# Mutating an antibody against a DUF4258 domain-containing protein

The target, a DUF4258 domain-containing protein: MRFTKHAEDKLKLLKEHGFNIPENFVEEVVRSPDFITYEKYGRKAAYRRLDDRLALRVIYEEVGNEIVVVTVMVVRRARYEKNSVR

The starting antibody Fv: VH: QVQLQESGAELMKPGASVKLSCKTSGYDDELDTIEWLKQRPGHGLEWVGEIRLYRGLPKYNEKFKGRATFTADTSSNMAYMQLSSLTTEDSAIYYCARASILYYFAMDYWGQGTSVTVSS VL: DIVMTQSPSSLSVSAGEKVTLSCKSSQSLLGEFRVLPGLAWYQQKPGQAPKLLIYGASTRASGVPDRFTGSGSGTDFTLTISSVQAEDLAVYYCQNLLGILLTFGAGTKLELK

The predicted pose of the binder on its target:
Amino acid sequence: MRFTKHAEDKLKLLKEHGFNIPENFVEEVVRSPDFITYEKYGRKAAYRRLDDRLALRVIYEEVGNEIVVVTVMVVRRARYEKNSVR
Amino acid sequence: QVQLQESGAELMKPGASVKLSCKTSGYDDELDTIEWLKQRPGHGLEWVGEIRLYRGLPKYNEKFKGRATFTADTSSNMAYMQLSSLTTEDSAIYYCARASILYYFAMDYWGQGTSVTVSS
Amino acid sequence: DIVMTQSPSSLSVSAGEKVTLSCKSSQSLLGEFRVLPGLAWYQQKPGQAPKLLIYGASTRASGVPDRFTGSGSGTDFTLTISSVQAEDLAVYYCQNLLGILLTFGAGTKLELK
């Protein structure tokens, strides 16, 4: 599994804005998400709860046998909660 | 850049419903949430809830569940809060505010507030 | 729910004095993936909407004078005004940004003698 420069830059930007998201955790989210959605251009979004309010959204592609992390963002769980049981 | 313009003062009767509006500019749905707050004289600030303007995914403080309804009109960049079954305890100033990941989800821009008065 | 407790409820000082406002949360505001605590400070002048002063417990918002300093971690937080000016007359609120319910302290009213 590898990260694009854009994904790496997003993780650095998140850290500058107060969110420390290790690359190992991003890889874990892709391997074992709370749920996934199907995005444009054959991409997928993996979601993982961070806390009571926030979730991580990881956009990735499958290129041959390799998973490529395209971008990462922190989102409100409101988007996530439409697909969860509560 | 970011601006939030709220609707004008409302004078209401008990049992009525009111719909407040918040016009947004400079809002980014990838980064931002619209928050609604209530401020009664002597009672400080109380969070009513939040909505993603373009995705329309509301979340409510349980205290207001069933009475507060958040909607949006994406063509006009408007957020709305409807509050039903009004009582005198709903007399307050209501704010809309922007919360952004860029400010650690603090509310960095506020509307000017809308006064709602509920009286017999 | 995270309860936010502010003290004192009001404070009267002379211009140029240093003041310290206290905010305590019922639970730690430092989340696992957060570098800074989920705590904000707001200033509300009479007849105006609140204005963001400090986020992440210690980071000044854009345009906020250097005399405003936020500090603390865990559950105990302070807002310090190093030399109070006349325009600093306001109610100051702290806010929890971590819990499901976003809660505010009751506020500290700052007055000049």
């Amino acid at each position: 599994m590898r990260f694009t420069k854009h994904a790496e830059d997003k993780l650095k930007l998140l850290k500058e804005h107060g969110f420390n998201i290790p690359e190992n955790f991003v890889e874990e989210v892709v391997r074992s998400p709370d749920f996934i959605t199907y995005e444009k251009y054959g991409r997928k979004a993996a979601y993982r709860r961070l806390d009571d309010r926030l979730a991580l959204r990881v956009i990735y592609e499958e290129v041959g046998n390799e998973i490529v992390v395209v971008t990462v963002m922190v989102v409100r769980r409101a988007r996530y909660e439409k697909n969860s049981v509560r | 850049q970011v601006q939030l313009q709220e609707s004008g003062a409302e004078l209401m009767k008990p049992g009525a419903s009111v719909k407040l509006s918040c016009k947004t500019s400079g809002y980014d749905d990838e980064l931002d949430t619209i928050e609604w707050l209530k401020q009664r004289p002597g009672h400080g600030l109380e969070w009513v809830g939040e909505i993603r303007l373009y995705r329309g995914l509301p979340k409510y403080n349980e205290k207001f569940k069933g009475r507060a309804t958040f909607t949006a009109d994406t063509s006009s960049n408007m957020a709305y809060m409807q509050l039903s079954s009004l009582t005198t305890e709903d007399s307050a100033i209501y704010y809309c505010a922007r919360a952004s990941i860029l400010y650690y989800f603090a509310m960095d821009y506020w509307g000017q507030g809308t006064s709602v008065t509920v009286s017999s | 729910d995270i309860v936010m407790t502010q003290s004192p409820s009001s404070l009267s000082v002379s211009a140029g004095e240093k003041v310290t406002l206290s905010c305590k949360s019922s639970q730690s505001l430092l989340g696992e993936f957060r570098v800074l605590p989920g705590l904000a400070w707001y200033q509300q002048k009479p007849g105006q909407a609140p204005k963001l002063l400090i986020y992440g417990a210690s980071t000044r918002a854009s345009g906020v004078p250097d005399r405003f300093t936020g500090s603390g971690s865990g559950t105990d937080f302070t807002l310090t005004i190093s030399s109070v000016q006349a325009e600093d007359l306001a109610v100051y609120y702290c806010q929890n940004l971590l819990g499901i319910l976003l809660t505010f302290g009751a506020g500290t009213k700052l007055e000049l003698k």

The antibody starts on a site with two kinds of chemistry. Heavy-chain loop CDR-H3 and light-chain loop CDR-L1 cover a largely hydrophobic patch around the target's Phe19, Leu54 and Val74, while acidic heavy-chain residues pair with its Arg53 and Arg76.

Antibody residues are marked HC (heavy chain) or LC (light chain) and numbered sequentially along each chain; unmarked residues belong to the target. Each round mutates the baseline, the best design so far. All structures and binding effects here come from computation, not experiment.

## Round 1: HC Glu50 and LC Leu98

HC glutamate 50 to glycine is paired with LC leucine 98 to tyrosine. The glutamate forms a salt bridge with Arg53, while the leucine only grazes Asp51, Asp52 and Arg53.

The variant is predicted to bind more weakly, so the baseline stays. No reliable pose emerges. Losing the salt bridge is a plausible cause, though the tyrosine may contribute.

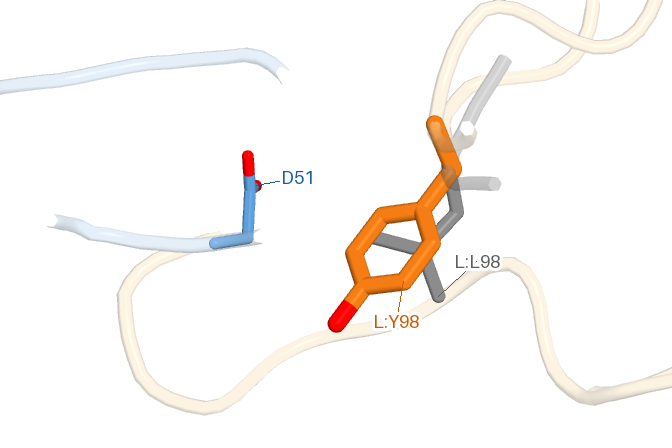
LC leucine 98 to tyrosine near Asp51, with the old side chain gray, the new one orange and target residues blue. These views use one predicted model apiece and draw its polar contacts as dashes; the description keeps to bonds found in a majority of the models.

## Round 2: HC Arg55 and LC Ile100

The mutations are HC arginine 55 to leucine and LC isoleucine 100 to glutamate. The arginine, in CDR-H2, lies near the like-charged Arg79. The isoleucine, in CDR-L3, rests on Asp52 and hydrogen-bonds through its backbone to Arg53.

Computed binding goes up, and this becomes the baseline. HC Leu55 makes no lasting contact, while LC Glu100 keeps the backbone bond and adds a salt bridge with Arg77. Both changes make the antibody less positive, which probably suits this arginine-rich surface.

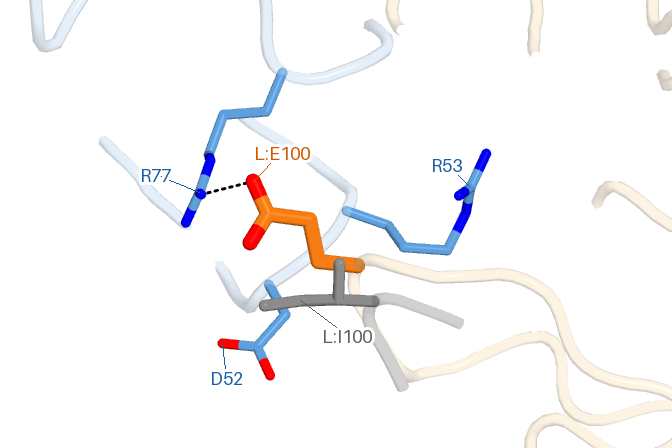
LC isoleucine 100 to glutamate, with Asp52, Arg53 and Arg77.

## Round 3: HC Thr33 and HC Phe105

HC threonine 33 to valine accompanies HC phenylalanine 105 to tyrosine. The threonine hydrogen-bonds to Arg76, and the phenylalanine lies against Phe19, Leu54, Val74 and Arg76.

This pair scores below the baseline and is dropped. Its pose is uncertain, but either change could matter: valine lacks the bonding hydroxyl, and tyrosine brings one into mostly nonpolar surroundings.

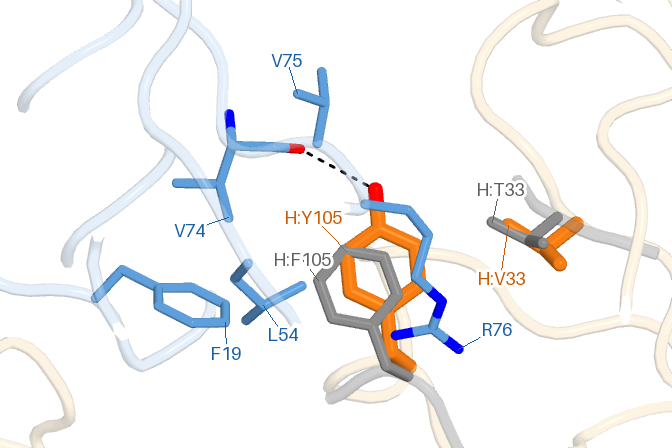
HC phenylalanine 105 to tyrosine and HC threonine 33 to valine, with Phe19, Leu54, Val74 and Arg76.

## Round 4: HC Leu57, HC Ala99 and HC Tyr104

Here the mutations are HC leucine 57 to phenylalanine, HC alanine 99 to proline and HC tyrosine 104 to arginine. The old residues touch Ala78, Arg76 (faintly), and Gly18 and Phe19, respectively.

The combination is expected to reduce affinity sharply and is discarded. The model cannot place it with confidence. Proline may distort CDR-H3, and arginine may be a poor partner for Phe19, but the effects cannot be separated.

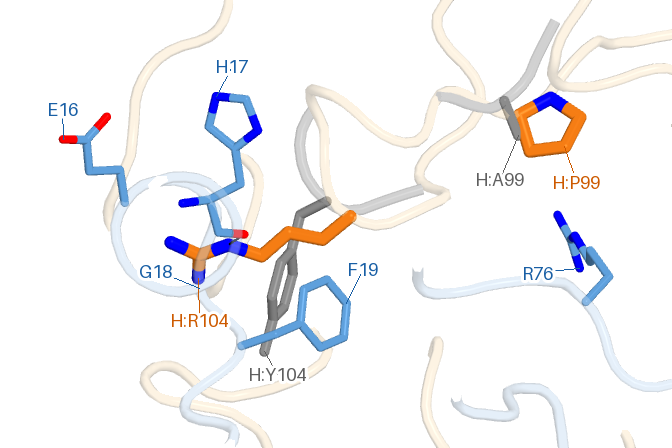
HC tyrosine 104 to arginine and HC alanine 99 to proline, with His17, Gly18, Phe19 and Arg76.

## Round 5: HC Phe105

HC phenylalanine 105 to aspartate alone changes the CDR-H3 ring that contacts Phe19, Leu54, Val74 and Arg76.

Computed binding falls steeply, and the phenylalanine stays. No dependable pose is found. Aspartate could in principle pair with Arg76, but losing the ring and placing a charge among hydrophobic residues probably costs much more.

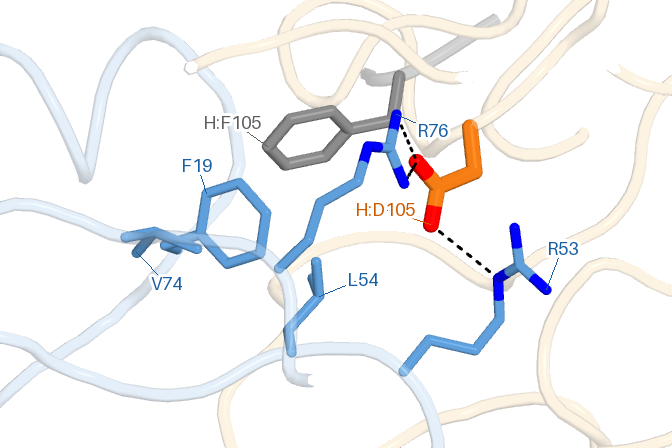
HC phenylalanine 105 to aspartate, with Phe19, Leu54, Val74 and Arg76.

## Round 6: LC Gly99 and LC Leu102

CDR-L3 receives LC glycine 99 to proline and LC leucine 102 to phenylalanine. The glycine skims Asp52 and Arg53, and the leucine leans on Arg53.

The result scores far below the baseline and is set aside, with its pose unresolved. Proline restricts a backbone that glycine leaves flexible, and the larger ring may crowd Arg53.

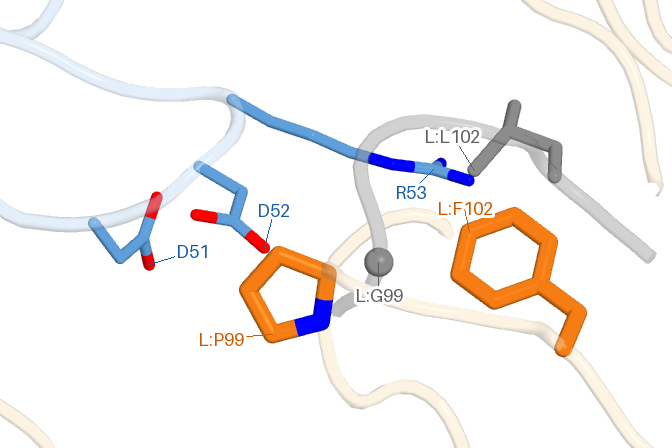
LC glycine 99 to proline and LC leucine 102 to phenylalanine, with Asp51, Asp52 and Arg53.

## Round 7: HC Glu30 and HC Glu50

HC glutamate 30 to phenylalanine comes with HC glutamate 50 to lysine. The first touches Met73; the second forms salt bridges with Arg53 and Arg76.

Predicted binding is much weaker, leaving the baseline unchanged. There is no trustworthy pose, but lysine would plausibly repel both arginines. Like round 1, this suggests HC Glu50 matters, without isolating it.

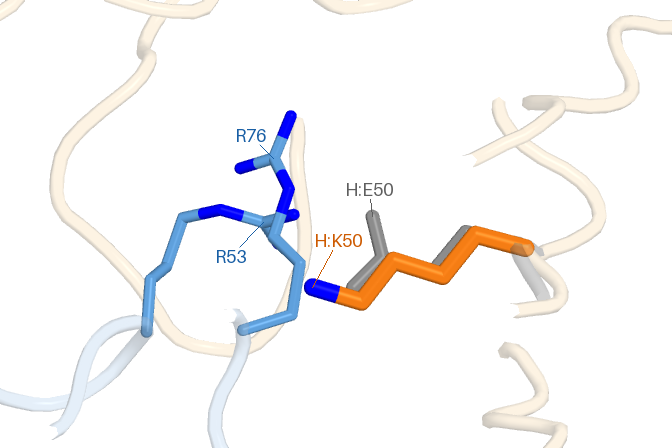
HC glutamate 50 to lysine, laid onto the baseline pose near Arg53 and Arg76.

## Round 8: HC Leu55, LC Arg34 and LC Leu98

This round combines HC leucine 55 to glutamate, LC arginine 34 to phenylalanine and LC leucine 98 to lysine. HC Leu55 has no steady partner, LC Arg34 touches Phe19 and pairs with Asp51, and LC Leu98 rests on Asp51.

The trio is expected to enhance affinity, and all three enter the baseline. HC Glu55 forms a salt bridge with Arg57, LC Lys98 forms one with Asp52, and LC Phe34 settles against Phe19 and Leu54.

The pose also shifts: HC Asp28 and HC Glu30 engage the helix at Lys10 and His6, while HC Thr33 releases Arg76. Better charge matching and hydrophobic coverage may both help, so no single mutation earns the credit.

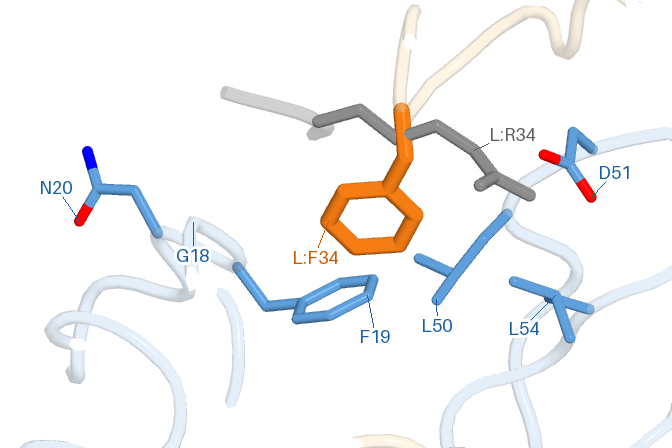
LC arginine 34 to phenylalanine, with Phe19, Asp51 and Leu54.

## Round 9: HC Leu57

HC leucine 57 to glutamate alters a CDR-H2 residue that currently has no consistent target contact.

Computed binding is essentially unchanged, and the leucine is retained. The glutamate touches Arg79 without forming a salt bridge, so a nearby opposite charge appears insufficient by itself.

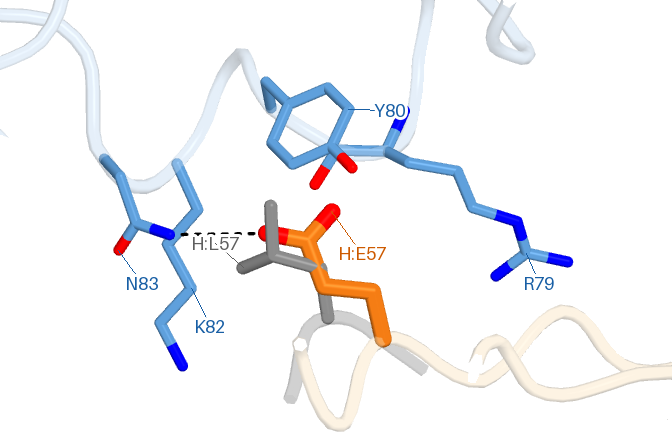
HC leucine 57 to glutamate, with Arg79, Tyr80, Lys82 and Asn83.

## Round 10: HC Glu55

HC glutamate 55 to tyrosine replaces the residue that lies against Arg57 and forms a salt bridge with it.

This variant is predicted to bind much more tightly and becomes the baseline. The tyrosine sits on Ile59 and Met73, two nonpolar strand residues. Nearby, HC Leu57 gains Arg57 and HC Lys59 gains Arg77, although HC Ile101 leaves Phe19. Covering this surface with a broad ring seems worth more than the salt bridge it replaces.

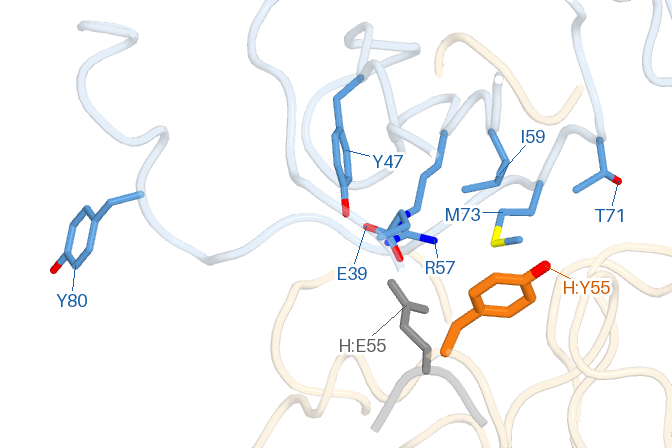
HC glutamate 55 to tyrosine, with Arg57, Ile59 and Met73.

## Round 11: HC Leu102

HC leucine 102 to threonine changes a CDR-H3 residue lying against Leu13 and His17 on the target's helix.

The mutation is expected to reduce affinity greatly and is not kept. Threonine retains His17 but loses Leu13, and HC Phe105 slips off Leu54 and Arg76. Leucine's longer, nonpolar side chain probably helps seat the whole loop.

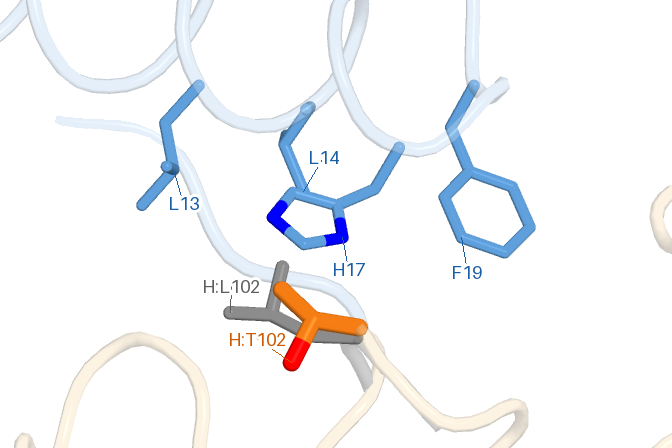
HC leucine 102 to threonine, with Leu13, Leu14, His17 and Phe19.

## Round 12: HC Arg52, LC Glu32 and LC Phe34

HC arginine 52 to tyrosine joins LC glutamate 32 to arginine and LC phenylalanine 34 to glutamine. The arginine hydrogen-bonds to the Val74 backbone, the glutamate pairs with Arg49, and the phenylalanine covers Phe19 and Leu54.

Computed binding drops heavily, so the baseline holds. In a shifted pose, HC Tyr52 contacts Arg76, Ala78 and Arg79, LC Arg32 moves to Phe25 and Leu50, and LC Gln34 keeps only Phe19. The new contacts apparently cannot repay the losses, which include the Arg49 salt bridge and that of HC Asp28 with Lys10.

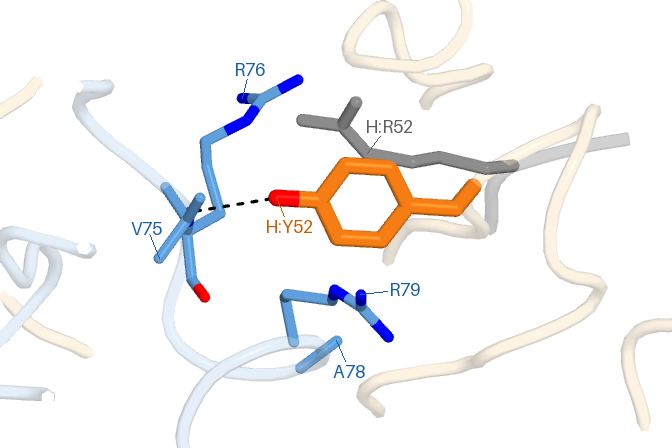
HC arginine 52 to tyrosine near Arg76, Ala78 and Arg79, with the old antibody laid onto the new pose.

## Round 13: HC Tyr55 and LC Glu32

HC tyrosine 55 to lysine is combined with LC glutamate 32 to aspartate. The tyrosine covers Ile59 and Met73; the glutamate pairs with Arg49 and touches Asp51.

The pair scores well below the baseline and is abandoned. The pose moves, HC Lys55 ends up near the like-charged Arg57, and LC Asp32 merely brushes Leu50. Lysine likely trades packing for repulsion, while aspartate may be too short to reach Arg49.

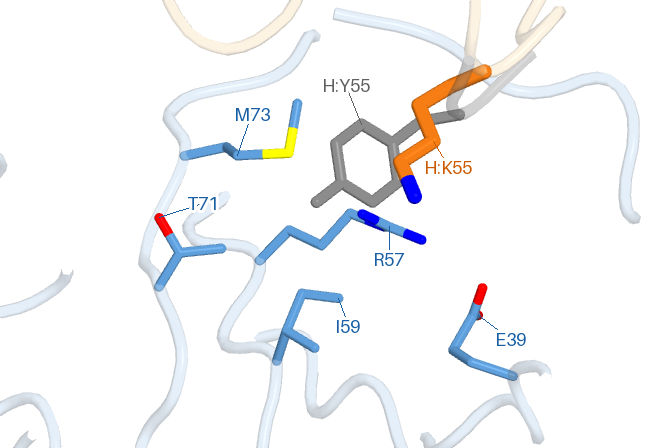
HC tyrosine 55 to lysine, with Arg57, Ile59 and Met73.

## Round 14: HC Glu35 and HC Arg52

HC glutamate 35 to aspartate and HC arginine 52 to alanine are made together. The glutamate forms a salt bridge with Arg76, and the arginine bonds to the Val74 backbone.

The variant is predicted to bind far more weakly and is not adopted. The pose shifts, and neither new residue holds a target contact. Reach probably matters, since aspartate keeps the charge yet loses the salt bridge.

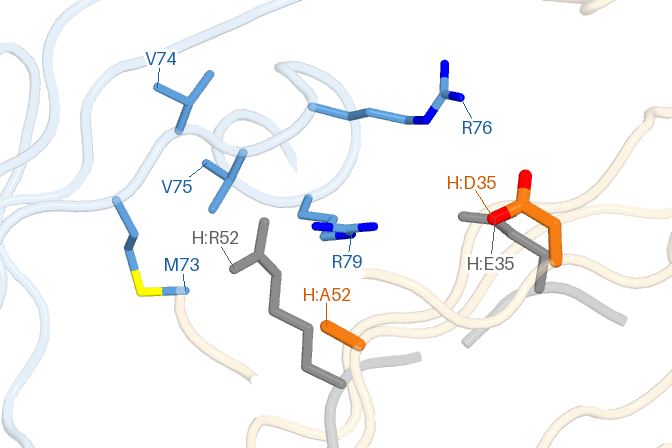
HC arginine 52 to alanine and HC glutamate 35 to aspartate, with Val74 and Arg76.

## Round 15: HC Leu57 and LC Phe34

The mutations are HC leucine 57 to isoleucine and LC phenylalanine 34 to tryptophan. The leucine now rests on Arg57, and the phenylalanine on Phe19 and Leu54.

Computed binding goes down substantially, and neither is retained. HC Ile57 moves to Ala78, while LC Trp34 keeps both partners and adds a hydrogen bond to Asp51. These contacts do not explain so large a drop, though LC Glu32 losing Arg49 may contribute.

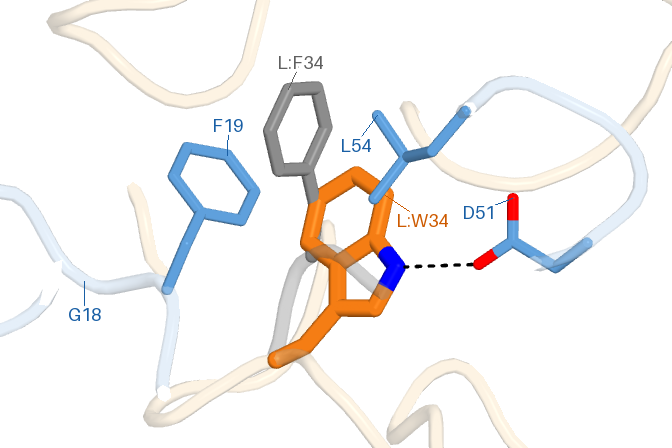
LC phenylalanine 34 to tryptophan, with Phe19, Asp51 and Leu54.

## Round 16: HC Arg52 and HC Leu57

HC arginine 52 to alanine is paired with HC leucine 57 to isoleucine. The old residues contact the Val74 backbone and Arg57, respectively.

This design scores far below the baseline, which stays. Both new residues touch Arg79 in a shifted pose, and HC Glu30 loses its packing on His6, Lys10 and Thr71. The backbone bond from HC Arg52 may hold the antibody in register, although no round changes that residue alone.

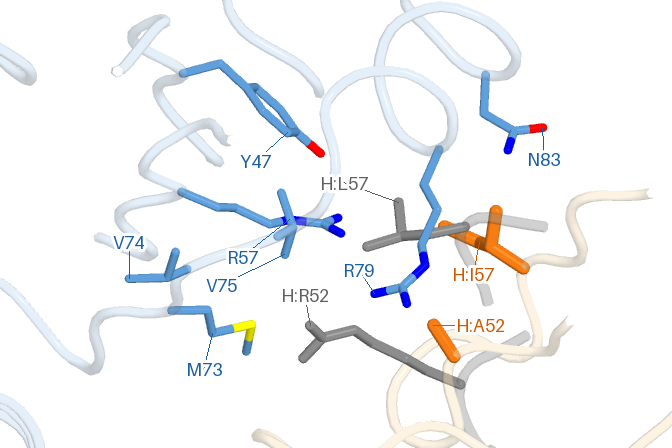
HC leucine 57 to isoleucine and HC arginine 52 to alanine, with Arg57, Val74 and Arg79.

## Round 17: HC Asp28, HC Tyr55 and HC Tyr104

HC aspartate 28 to tyrosine accompanies HC tyrosine 55 to leucine and HC tyrosine 104 to lysine. The aspartate pairs with Lys10, HC Tyr55 covers Ile59 and Met73, and HC Tyr104 touches Phe19.

A large loss of affinity is predicted, and the set is rejected. No convincing pose emerges, perhaps because a salt bridge and two aromatic contacts are removed together.

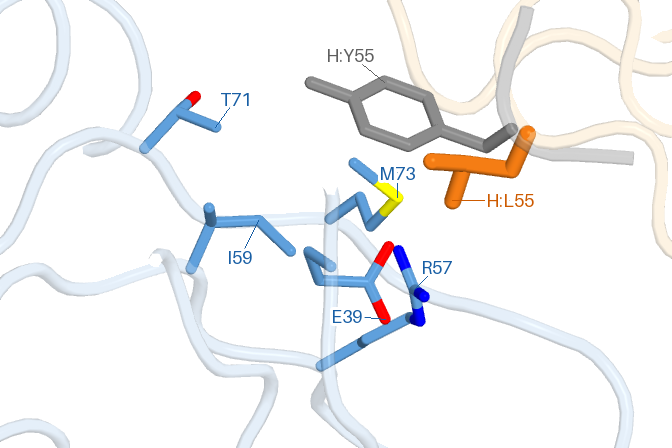
HC tyrosine 55 to leucine, laid onto the baseline pose near Arg57, Ile59 and Met73.

## Round 18: HC Asp28, HC Leu102 and LC Lys98

This round makes HC aspartate 28 to threonine, HC leucine 102 to glutamate and LC lysine 98 to proline. The aspartate pairs with Lys10, the leucine contacts Leu13 and His17, and the lysine now only grazes Arg53.

Computed binding plunges, and the baseline remains. The pose is too uncertain to interpret. A charge beside Leu13 is a likely liability, consistent with round 11, but the other mutations may share the blame.

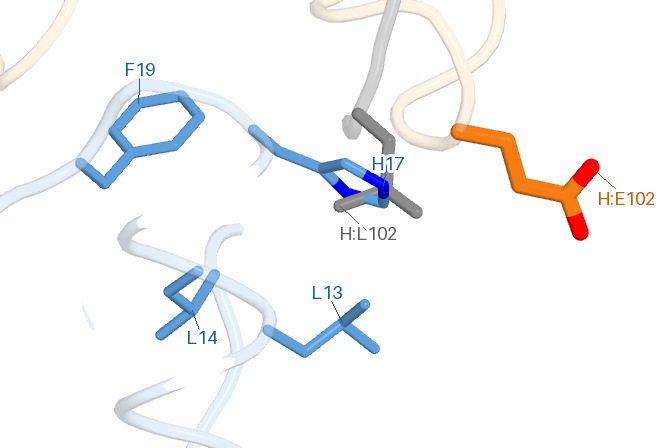
HC leucine 102 to glutamate, with Leu13, Leu14, His17 and Phe19.

## The resulting design

The best design overall is the one from round 10: VH: QVQLQESGAELMKPGASVKLSCKTSGYDDELDTIEWLKQRPGHGLEWVGEIRLYYGLPKYNEKFKGRATFTADTSSNMAYMQLSSLTTEDSAIYYCARASILYYFAMDYWGQGTSVTVSS VL: DIVMTQSPSSLSVSAGEKVTLSCKSSQSLLGEFFVLPGLAWYQQKPGQAPKLLIYGASTRASGVPDRFTGSGSGTDFTLTISSVQAEDLAVYYCQNLKGELLTFGAGTKLELK

It differs from the start by HC arginine 55 to tyrosine, LC arginine 34 to phenylalanine, LC leucine 98 to lysine and LC isoleucine 100 to glutamate. It is predicted to bind far more tightly, with a confidently modelled interface.

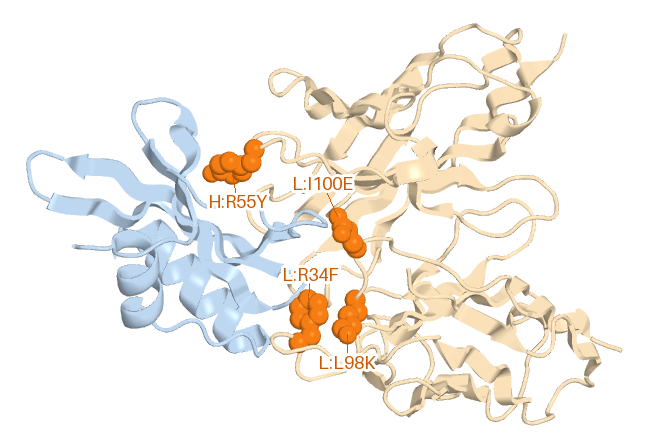
The final complex, with the target pale blue, the antibody pale orange and side chains that differ from the start as orange spheres.

## What this target wants from a binder

The predictions favor substantial hydrophobic or aromatic side chains on the nonpolar surfaces. Single mutations give the clearest support for HC Tyr55 on Ile59 and Met73, HC Leu102 on Leu13 and His17, and HC Phe105 on Leu54, Val74 and Arg76. HC Tyr104, LC Phe33 and LC Phe34 surround Phe19, while HC Ile101 covers Leu14 and Val74.

Around these, the predictions favor acidic side chains long enough to reach the target's basic residues: HC Asp28 and HC Glu30 at Lys10, HC Glu35 and HC Glu50 at Arg76, and LC Glu32 at Arg49. HC Arg52 is a positive residue worth keeping, apparently for its bond to the Val74 backbone. This evidence is less direct, because it comes from combined mutations.

The predictions disfavor small polar or charged replacements on the hydrophobic patches, lysines facing the target's arginines, and shortened salt-bridging glutamates. Every variant adding proline to CDR-H3 or CDR-L3 also scores far lower, though always with other mutations present. Even conservative swaps need checking, because a mutation can keep its own contacts while its neighbors lose theirs.